Biochemist: The target is a bacterial DUF2799 domain-containing protein: MKRNVFLLLILLLAGCATLSREQCQQGDWFGIGMTDGLGGEQASRLEQHVRACAEYGLPVDRQHYFAGRDQGLREYCRYANAFVTGLAGSRYQHVCPPAIDATFAHYNQAAYEVYRIKQELASVDGQISSVEDRLRDSGLSKDRRRELRQELRELDRRYDRLRADLHDSQRYLEHLMDESRSRHSP

The starting design is a 64-residue minibinder: MRNSDDDDIDYIILSTALKEYKKTMKEMQKKPSSELIELMRFLIRFLLEYDNPDVVYKAFLDVL

Predicted complex (target, then binder):
């Protein structure tokens, strides 16, 4: 059987190095860990760094990496940051302590939903513009023009629904932001 | 102490810091550096500890 496409996909993923040769040579493992912690990256991210630096024959410092990551996570794991990261399009990877994990996830998910709907609105708006441009072609058949106008009506209805969903998601998020002020982040 | 002029100033400060946060996060994911790390730590603490939570949350919704 032909598994060549699957093997090529694995090789392409392995070609996405997490660190440059210069970063591996500098060996600032506390700083690399701090970057990962501030970004809410999983501990398994270190294994990607191990593979990246192994391509250059260079080792990693696990102890300094985790010391940096732990410090970065102390900044990351604040409830207000769940909202900021979600609104910016970053999904929570369950890296915070068990005591706050579920609440952080809930806040991030609500904020991410606002981001997702905003991204869909932008996409639909682009599709509407594209269909409007195609309708300007004087060479279109009557059947093709009818098809494009139907597509435009469907896009307009989807746009209106997404705007309503955005409004609802923003109001829900505002409620959660208000709730979070009565909870003090560790 | 809080009036509409103070809130307007806070909003400008917070909006600017949030735009810088977005830019810095993108650059740190591409090419981390010690300068970007310290800037990111500052922006996170500045934004999350800012003493005007209603304006902070409004800026979050508008800028992000």
């Amino acid at each position: 059987m032909k598994r060549n496409v699957f093997l090529l996909l694995i090789l392409l993923l392995a070609g996405c190095a997490t660190l440059s040769r210069e970063q591996c040579q500098q060996g600032d493992w506390f700083g690399i860990g701090m970057t990962d912690g501030l970004g809410g990256e999983q501990a398994s991210r270190l294994e990607q760094h191990v593979r990246a630096c192994a391509e250059y024959g260079l080792p990693v410092d696990r102890q300094h990496y985790f010391a940096g990551r732990d410090q970065g996570l102390r900044e990351y794991c604040r409830y207000a940051n769940a909202f900021v990261t979600g609104l910016a399009g970053s999904r929570y990877q369950h890296v915070c302590p068990p005591a706050i994990d579920a609440t952080f996830a809930h806040y991030n998910q609500a904020a991410y939903e606002v981001y997702r709907i905003k991204q869909e609105l932008a996409s639909v708006d682009g599709q509407i513009s594209s269909v409007e441009d195609r309708l300007r072609d004087s060479g279109l058949s009557k059947d093709r023009r009818r098809e494009l106008r139907q597509e435009l009506r469907e896009l307009d209805r989807r746009y209106d629904r997404l705007r309503a969903d955005l409004h609802d998601s923003q109001r829900y998020l505002e409620h959660l932001m208000d709730e979070s002020r009565s909870r003090h982040s560790p | 102490m809080r009036n509409s002029d103070d809130d307007d100033i806070d909003y400008i400060i917070l909006s600017t810091a949030l735009k810088e946060y977005k830019k810095t996060m993108k650059e740190m994911q591409k090419k981390p550096s010690s300068e970007l790390i310290e800037l990111m730590r500052f922006l996170i603490r500045f934004l999350l500890e800012y003493d005007n939570p209603d304006v902070v949350y409004k800026a979050f919704l508008d800028v992000l």

Where do they meet?

Structural biologist: The binder's three helices lie against a mostly helical site. The target offers one largely nonpolar patch around M34, T35 and L38, and another around V84, L87 and M177. Nearby are its charged residues E75, R78, E174, D178 and R181. The structures and every effect on binding described here come from computation, not from experiment.

Biochemist: Each round is compared with the reference, the best design so far, beginning with the starting sequence. What does Y21H in helix 1 do?

Structural biologist: It is predicted to be deleterious. The binder's Y21 rests against target V84, and the smaller, more polar histidine may cover that valine less well. The variant has no reliable placement, so its contacts are unknown.

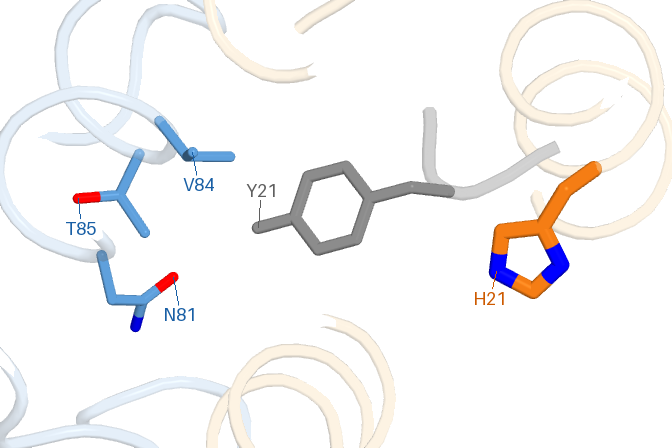
Y21H laid onto the reference pose, with the old side chain gray, the new one orange, and target N81, V84 and T85 blue. Only one of the repeated predictions is pictured each time, with dashes for its possible hydrogen bonds; the text counts only contacts that most of the models share.

Biochemist: What about L64R, at the binder's C-terminus?

Structural biologist: That change is computed to be unfavorable. The leucine sits against target V84 and L87, while the arginine variant cannot be positioned with confidence. A charged group probably suits this hydrophobic patch poorly.

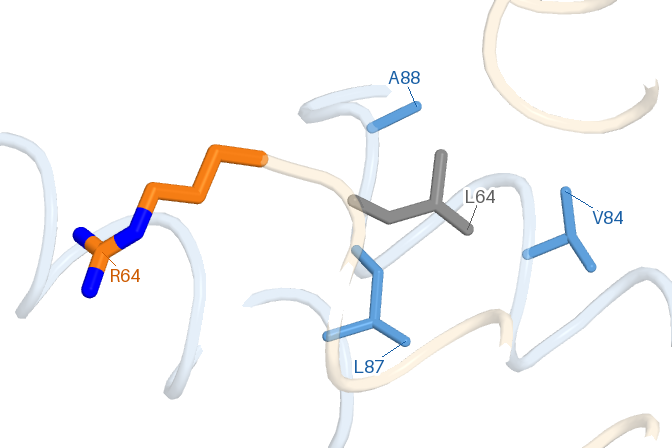
L64R overlaid on the reference pose beside target V84, L87 and A88.

Biochemist: And E49Y, in helix 2?

Structural biologist: The predicted effect is deleterious. Binder E49 forms a salt bridge with R78, in a loop of the target. No dependable pose emerges with tyrosine, but a neutral ring cannot replace that charge pairing, which may explain the cost.

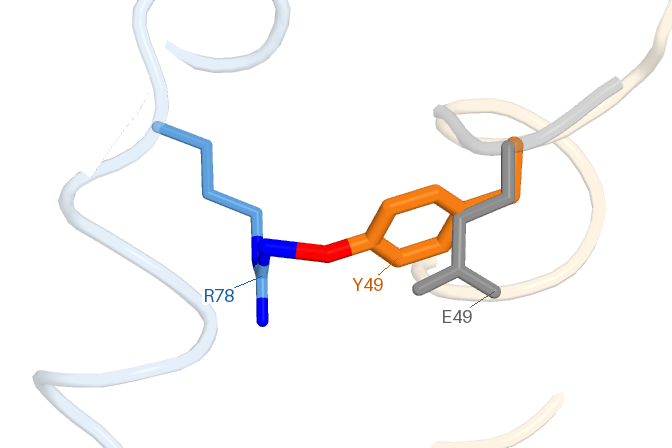
E49Y shown with target R78.

Biochemist: How does E49K compare?

Structural biologist: It too is computed to be unfavorable. Its binding geometry is uncertain, though lysine would bring a positive charge toward target R78. Both replacements remove the acid, suggesting that negative charge matters here.

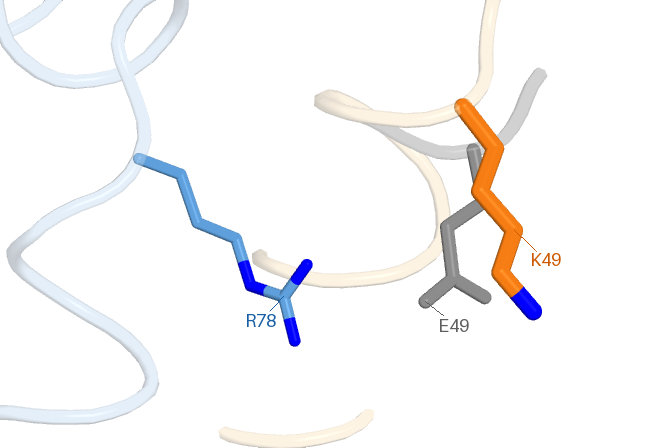
E49K shown with target R78.

Biochemist: What happens with M28W, in helix 1?

Structural biologist: Tryptophan is predicted to be deleterious. The binder's flexible methionine lies against target T35, where a bulky, rigid ring may not fit. That is an inference, since the variant lacks a trustworthy pose.

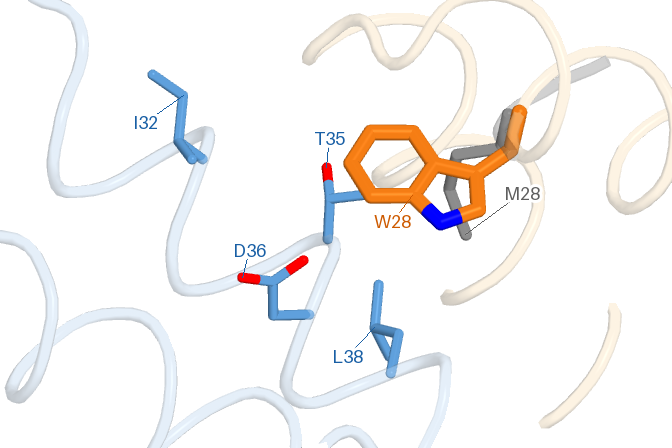
M28W superimposed on the reference pose near target I32, T35, D36 and L38.

Biochemist: What does Y57K do in helix 3?

Structural biologist: It is predicted to be beneficial, and this variant becomes the reference. Tyrosine contacts target M177 and R181 and hydrogen bonds to S180. Lysine keeps the M177 contact and forms a salt bridge with target D178, which plausibly outweighs its closeness to the positive R181. Elsewhere, binder M28 reaches target L38, while binder D54 loses its salt bridge to R181 and binder L61 leaves target L173.

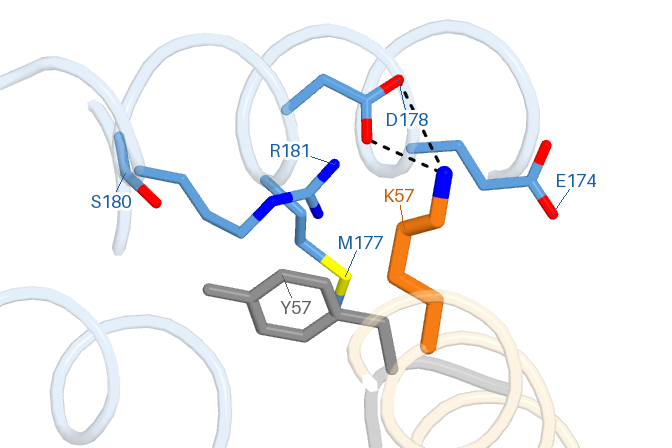
Y57K among target E174, M177, D178, S180 and R181.

Biochemist: With K57 in place, how does Y21R fare?

Structural biologist: It is computed to be strongly unfavorable, and its pose is unresolved. Like histidine, arginine puts a more polar group where tyrosine covers target V84, so the large, uncharged ring seems the better partner.

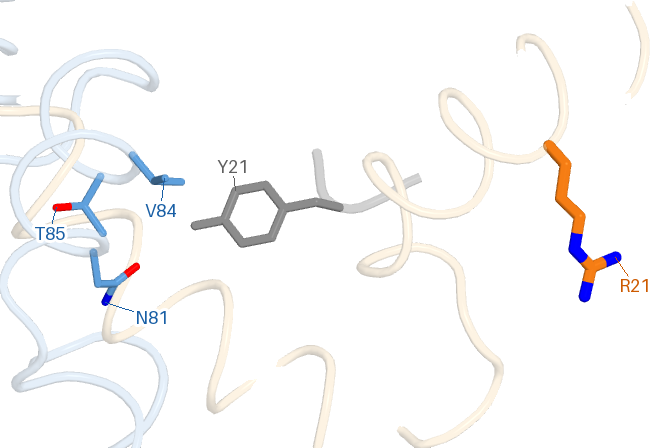
Y21R laid onto the reference pose near target N81, V84 and T85.

Biochemist: And P32G, in the loop between the binder's first two helices?

Structural biologist: That is predicted to be highly deleterious. Proline touches target T35 and restricts the backbone. Glycine removes the ring and may loosen the loop, although no reliable complex is available to show this.

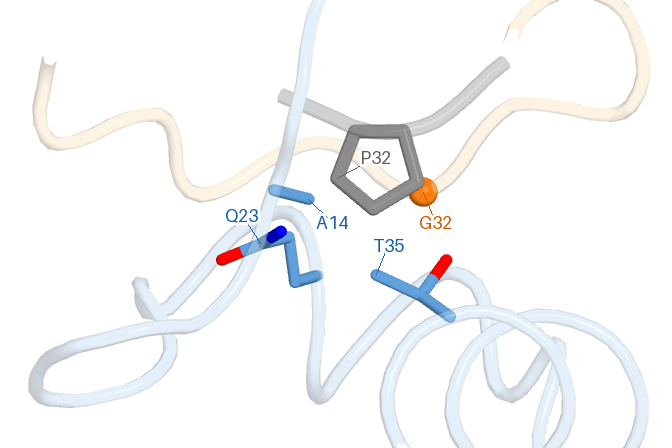
P32G with target A14, Q23 and T35.

Biochemist: What about F60D, in helix 3?

Structural biologist: Its computed effect is very unfavorable. Phenylalanine lies against target V84 and M177. The variant's placement is unclear, but aspartate would remove a broad nonpolar surface and probably leave a charge among hydrophobic groups.

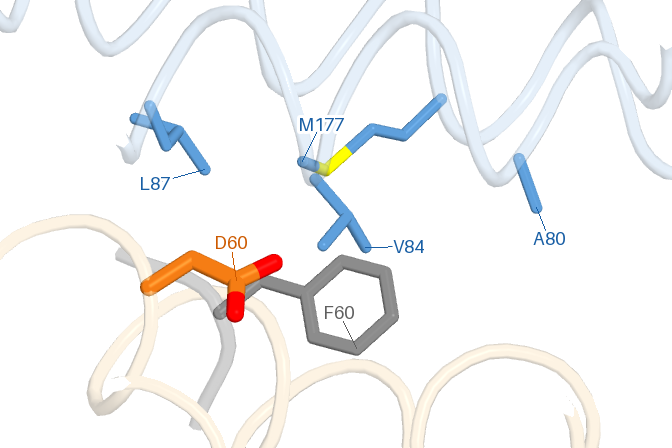
F60D beside target A80, V84, L87 and M177.

Biochemist: Back in the loop, what does P32F give?

Structural biologist: Phenylalanine is predicted to be strongly deleterious, with no convincing bound arrangement. Since neither a tiny residue nor a large hydrophobic one substitutes, proline's compact shape against target T35, or its backbone constraint, is the likely requirement.

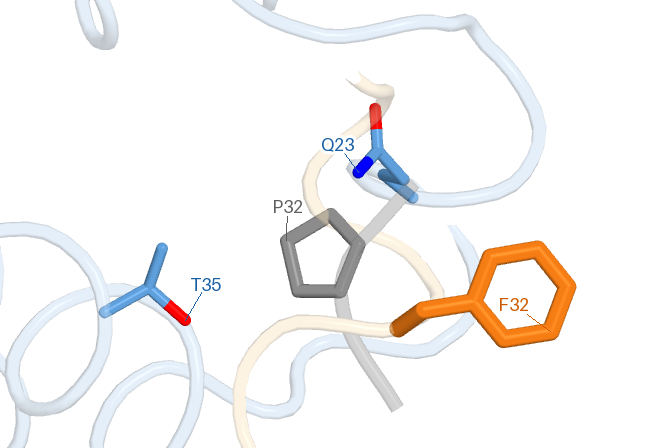
P32F overlaid on the reference pose near target Q23 and T35.

Biochemist: How about P53Y, early in helix 3?

Structural biologist: It is predicted to be neutral, so the reference keeps proline. That proline touches target R181. Tyrosine does too, while also contacting target M177 and D178 and hydrogen bonding to the M177 backbone. The added contacts bring no clear computed gain.

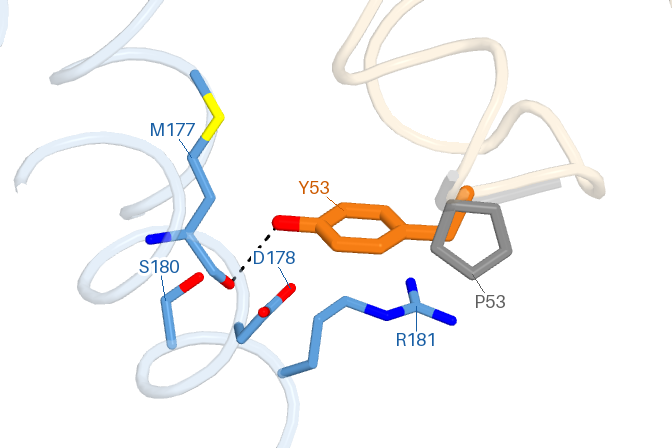
P53Y with target M177, D178, S180 and R181.

Biochemist: What does the charge reversal R45E do in helix 2?

Structural biologist: The reversal is computed to be unfavorable. Arginine pairs with target E75, whereas glutamate pairs with target R78, and the binder shifts. Binder I37 and R41 now engage E75, and binder P32 meets target G31. However, binder M28, I37 and M40 lose their respective contacts with target T35, G31 and L38. The new salt bridges may not repay that lost packing.

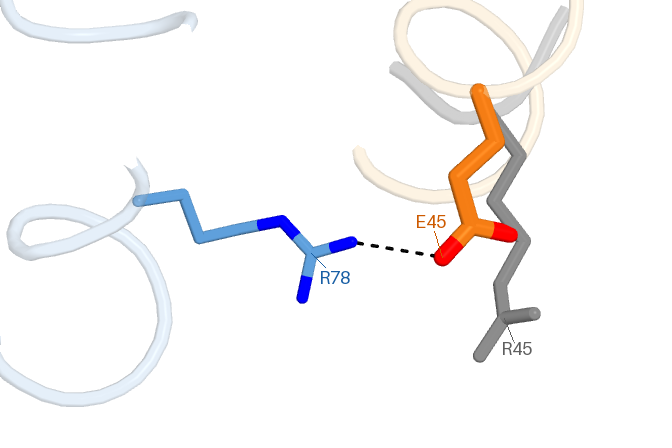
R45E near target R78, with the earlier binder laid onto the new pose.

Biochemist: And L47I, in the same helix?

Structural biologist: This change is predicted to be strongly beneficial, and it joins K57 in the reference. Leucine has no consistent contact with the target, and isoleucine only grazes target V84. Binder R41 also gains a salt bridge to target E75. These differences do not readily explain so large an effect. The branching of isoleucine might adjust how the binder's helices fit together.

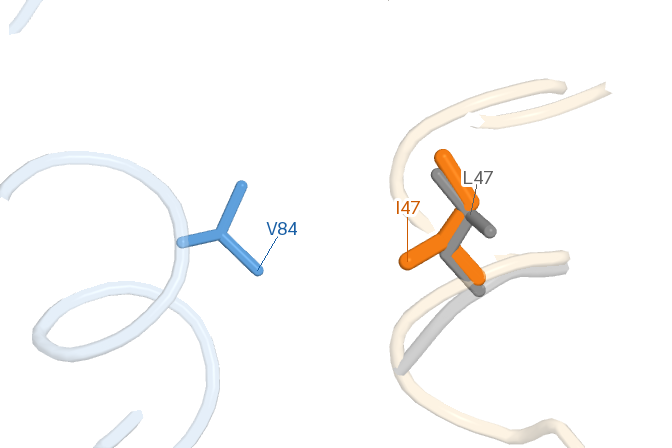
L47I beside target V84.

Biochemist: What about I37L, near the start of helix 2?

Structural biologist: It is computed to be highly unfavorable. Isoleucine fits against target G31 and M34, while leucine contacts target E75 instead. Binder M40 loses target L38, and binder K31 loses a salt bridge with target E22. The two side chains are isomers, so shape appears to matter beyond hydrophobicity.

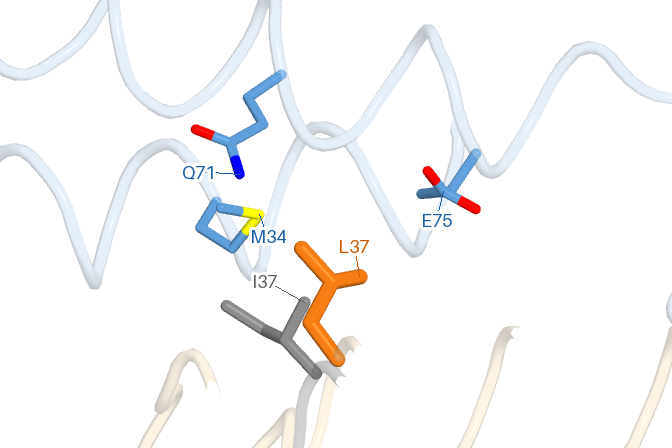
I37L with target M34, Q71 and E75, the earlier binder superimposed on the new pose.

Biochemist: How does L48D, also in helix 2, fare?

Structural biologist: Aspartate is computed to be favorable and is carried forward with I47 and K57. Leucine rests against target R78, A80 and N81. Aspartate stays against R78 and A80, adding a salt bridge to the arginine and a hydrogen bond to the alanine backbone, which probably makes it the better match.

Elsewhere, binder Y21 gains a hydrogen bond to target N81, and binder M25 meets target G39. Binder R41 trades its salt bridge with target E75 for a packing contact, and binder K31 loses its pairing with target E22.

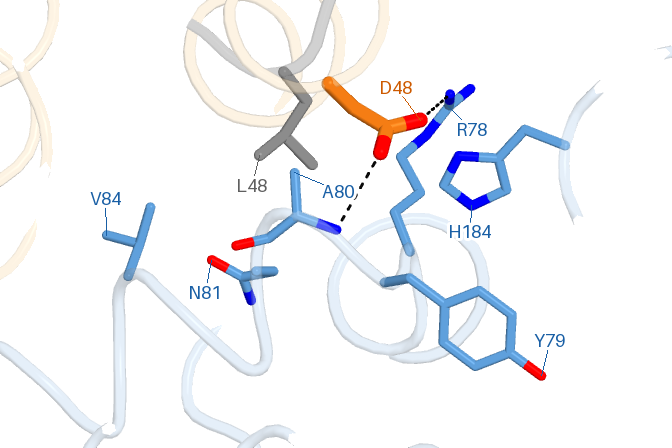
L48D among target R78, Y79, A80, N81, V84 and H184.

Biochemist: What does L61N do in helix 3?

Structural biologist: The prediction is neutral, and leucine stays. Both residues make a backbone hydrogen bond to target K118 and touch target Q170. Asparagine replaces packing against target E174 with a hydrogen bond, apparently an even exchange in these polar surroundings.

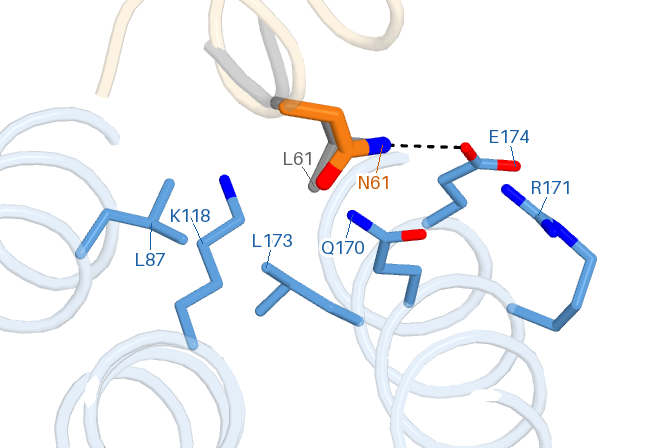
L61N with target L87, K118, Q170, R171, L173 and E174.

Biochemist: And R41I, in helix 2?

Structural biologist: That is also predicted to be neutral, leaving the reference unchanged. Arginine stretches across target M34, L38, Q71 and E75. Isoleucine retains only L38 and E75, and binder I44 loses contact with target N81. In this background, the positive charge seems dispensable.

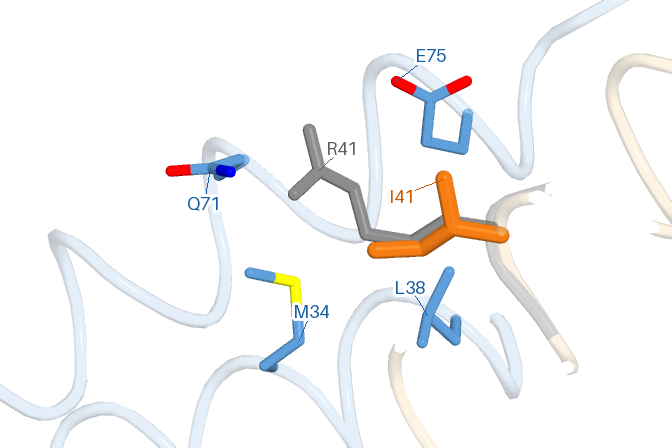
R41I beside target M34, L38, Q71 and E75.

Biochemist: What about M28Q, in helix 1?

Structural biologist: Glutamine is predicted to be severely deleterious. Methionine lies against target T35 and L38, and the variant cannot be placed reliably. Glutamine is similar in length but polar. Together with the tryptophan result, this suggests a need for a slender, nonpolar side chain.

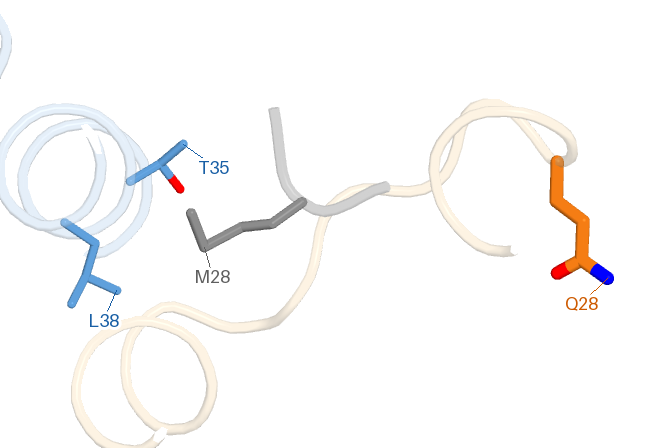
M28Q laid onto the reference pose near target T35 and L38.

Biochemist: Which design comes out best overall?

Structural biologist: The one carrying Y57K, L47I and L48D. It is computed to be far more favorable than the start, and its interface is predicted with confidence. Its sequence is: MRNSDDDDIDYIILSTALKEYKKTMKEMQKKPSSELIELMRFLIRFIDEYDNPDVVKKAFLDVL

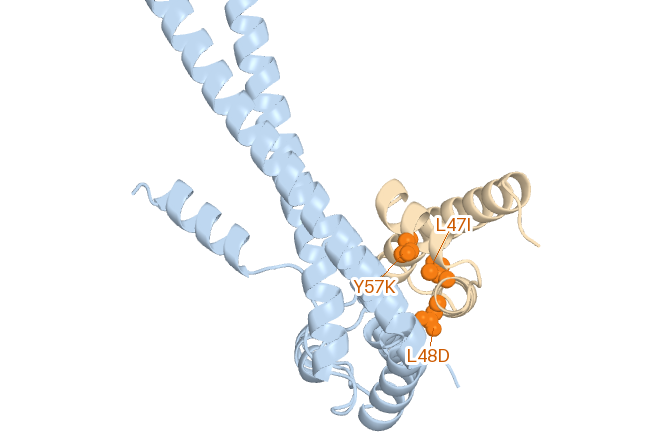
The final complex, with the target pale blue, the binder pale orange, and the side chains from L47I, L48D and Y57K as orange spheres.

Biochemist: So what does this target want from a binder?

Structural biologist: The predictions favor well-fitted nonpolar side chains on both patches. Around target V84, L87 and M177, that means aromatic rings at binder positions 21 and 60 and leucine at 64. Along the target helix from G31 to L38, it means binder methionine at 28, proline at 32 and isoleucine at 37. Isoleucine is also strongly preferred to leucine at binder position 47, for reasons the contacts leave open.

Beside these patches, the predictions favor complementary charges: acids at binder positions 48 and 49 for target R78, and lysine at binder position 57 for target D178. Binder positions 41, 53 and 61 each tolerate the one alternative tried. The predictions argue against putting charged or more polar groups on the hydrophobic contacts at binder positions 21, 28, 60 and 64, reversing the charge at 45 or 49, and altering the shape at 28, 32 or 37.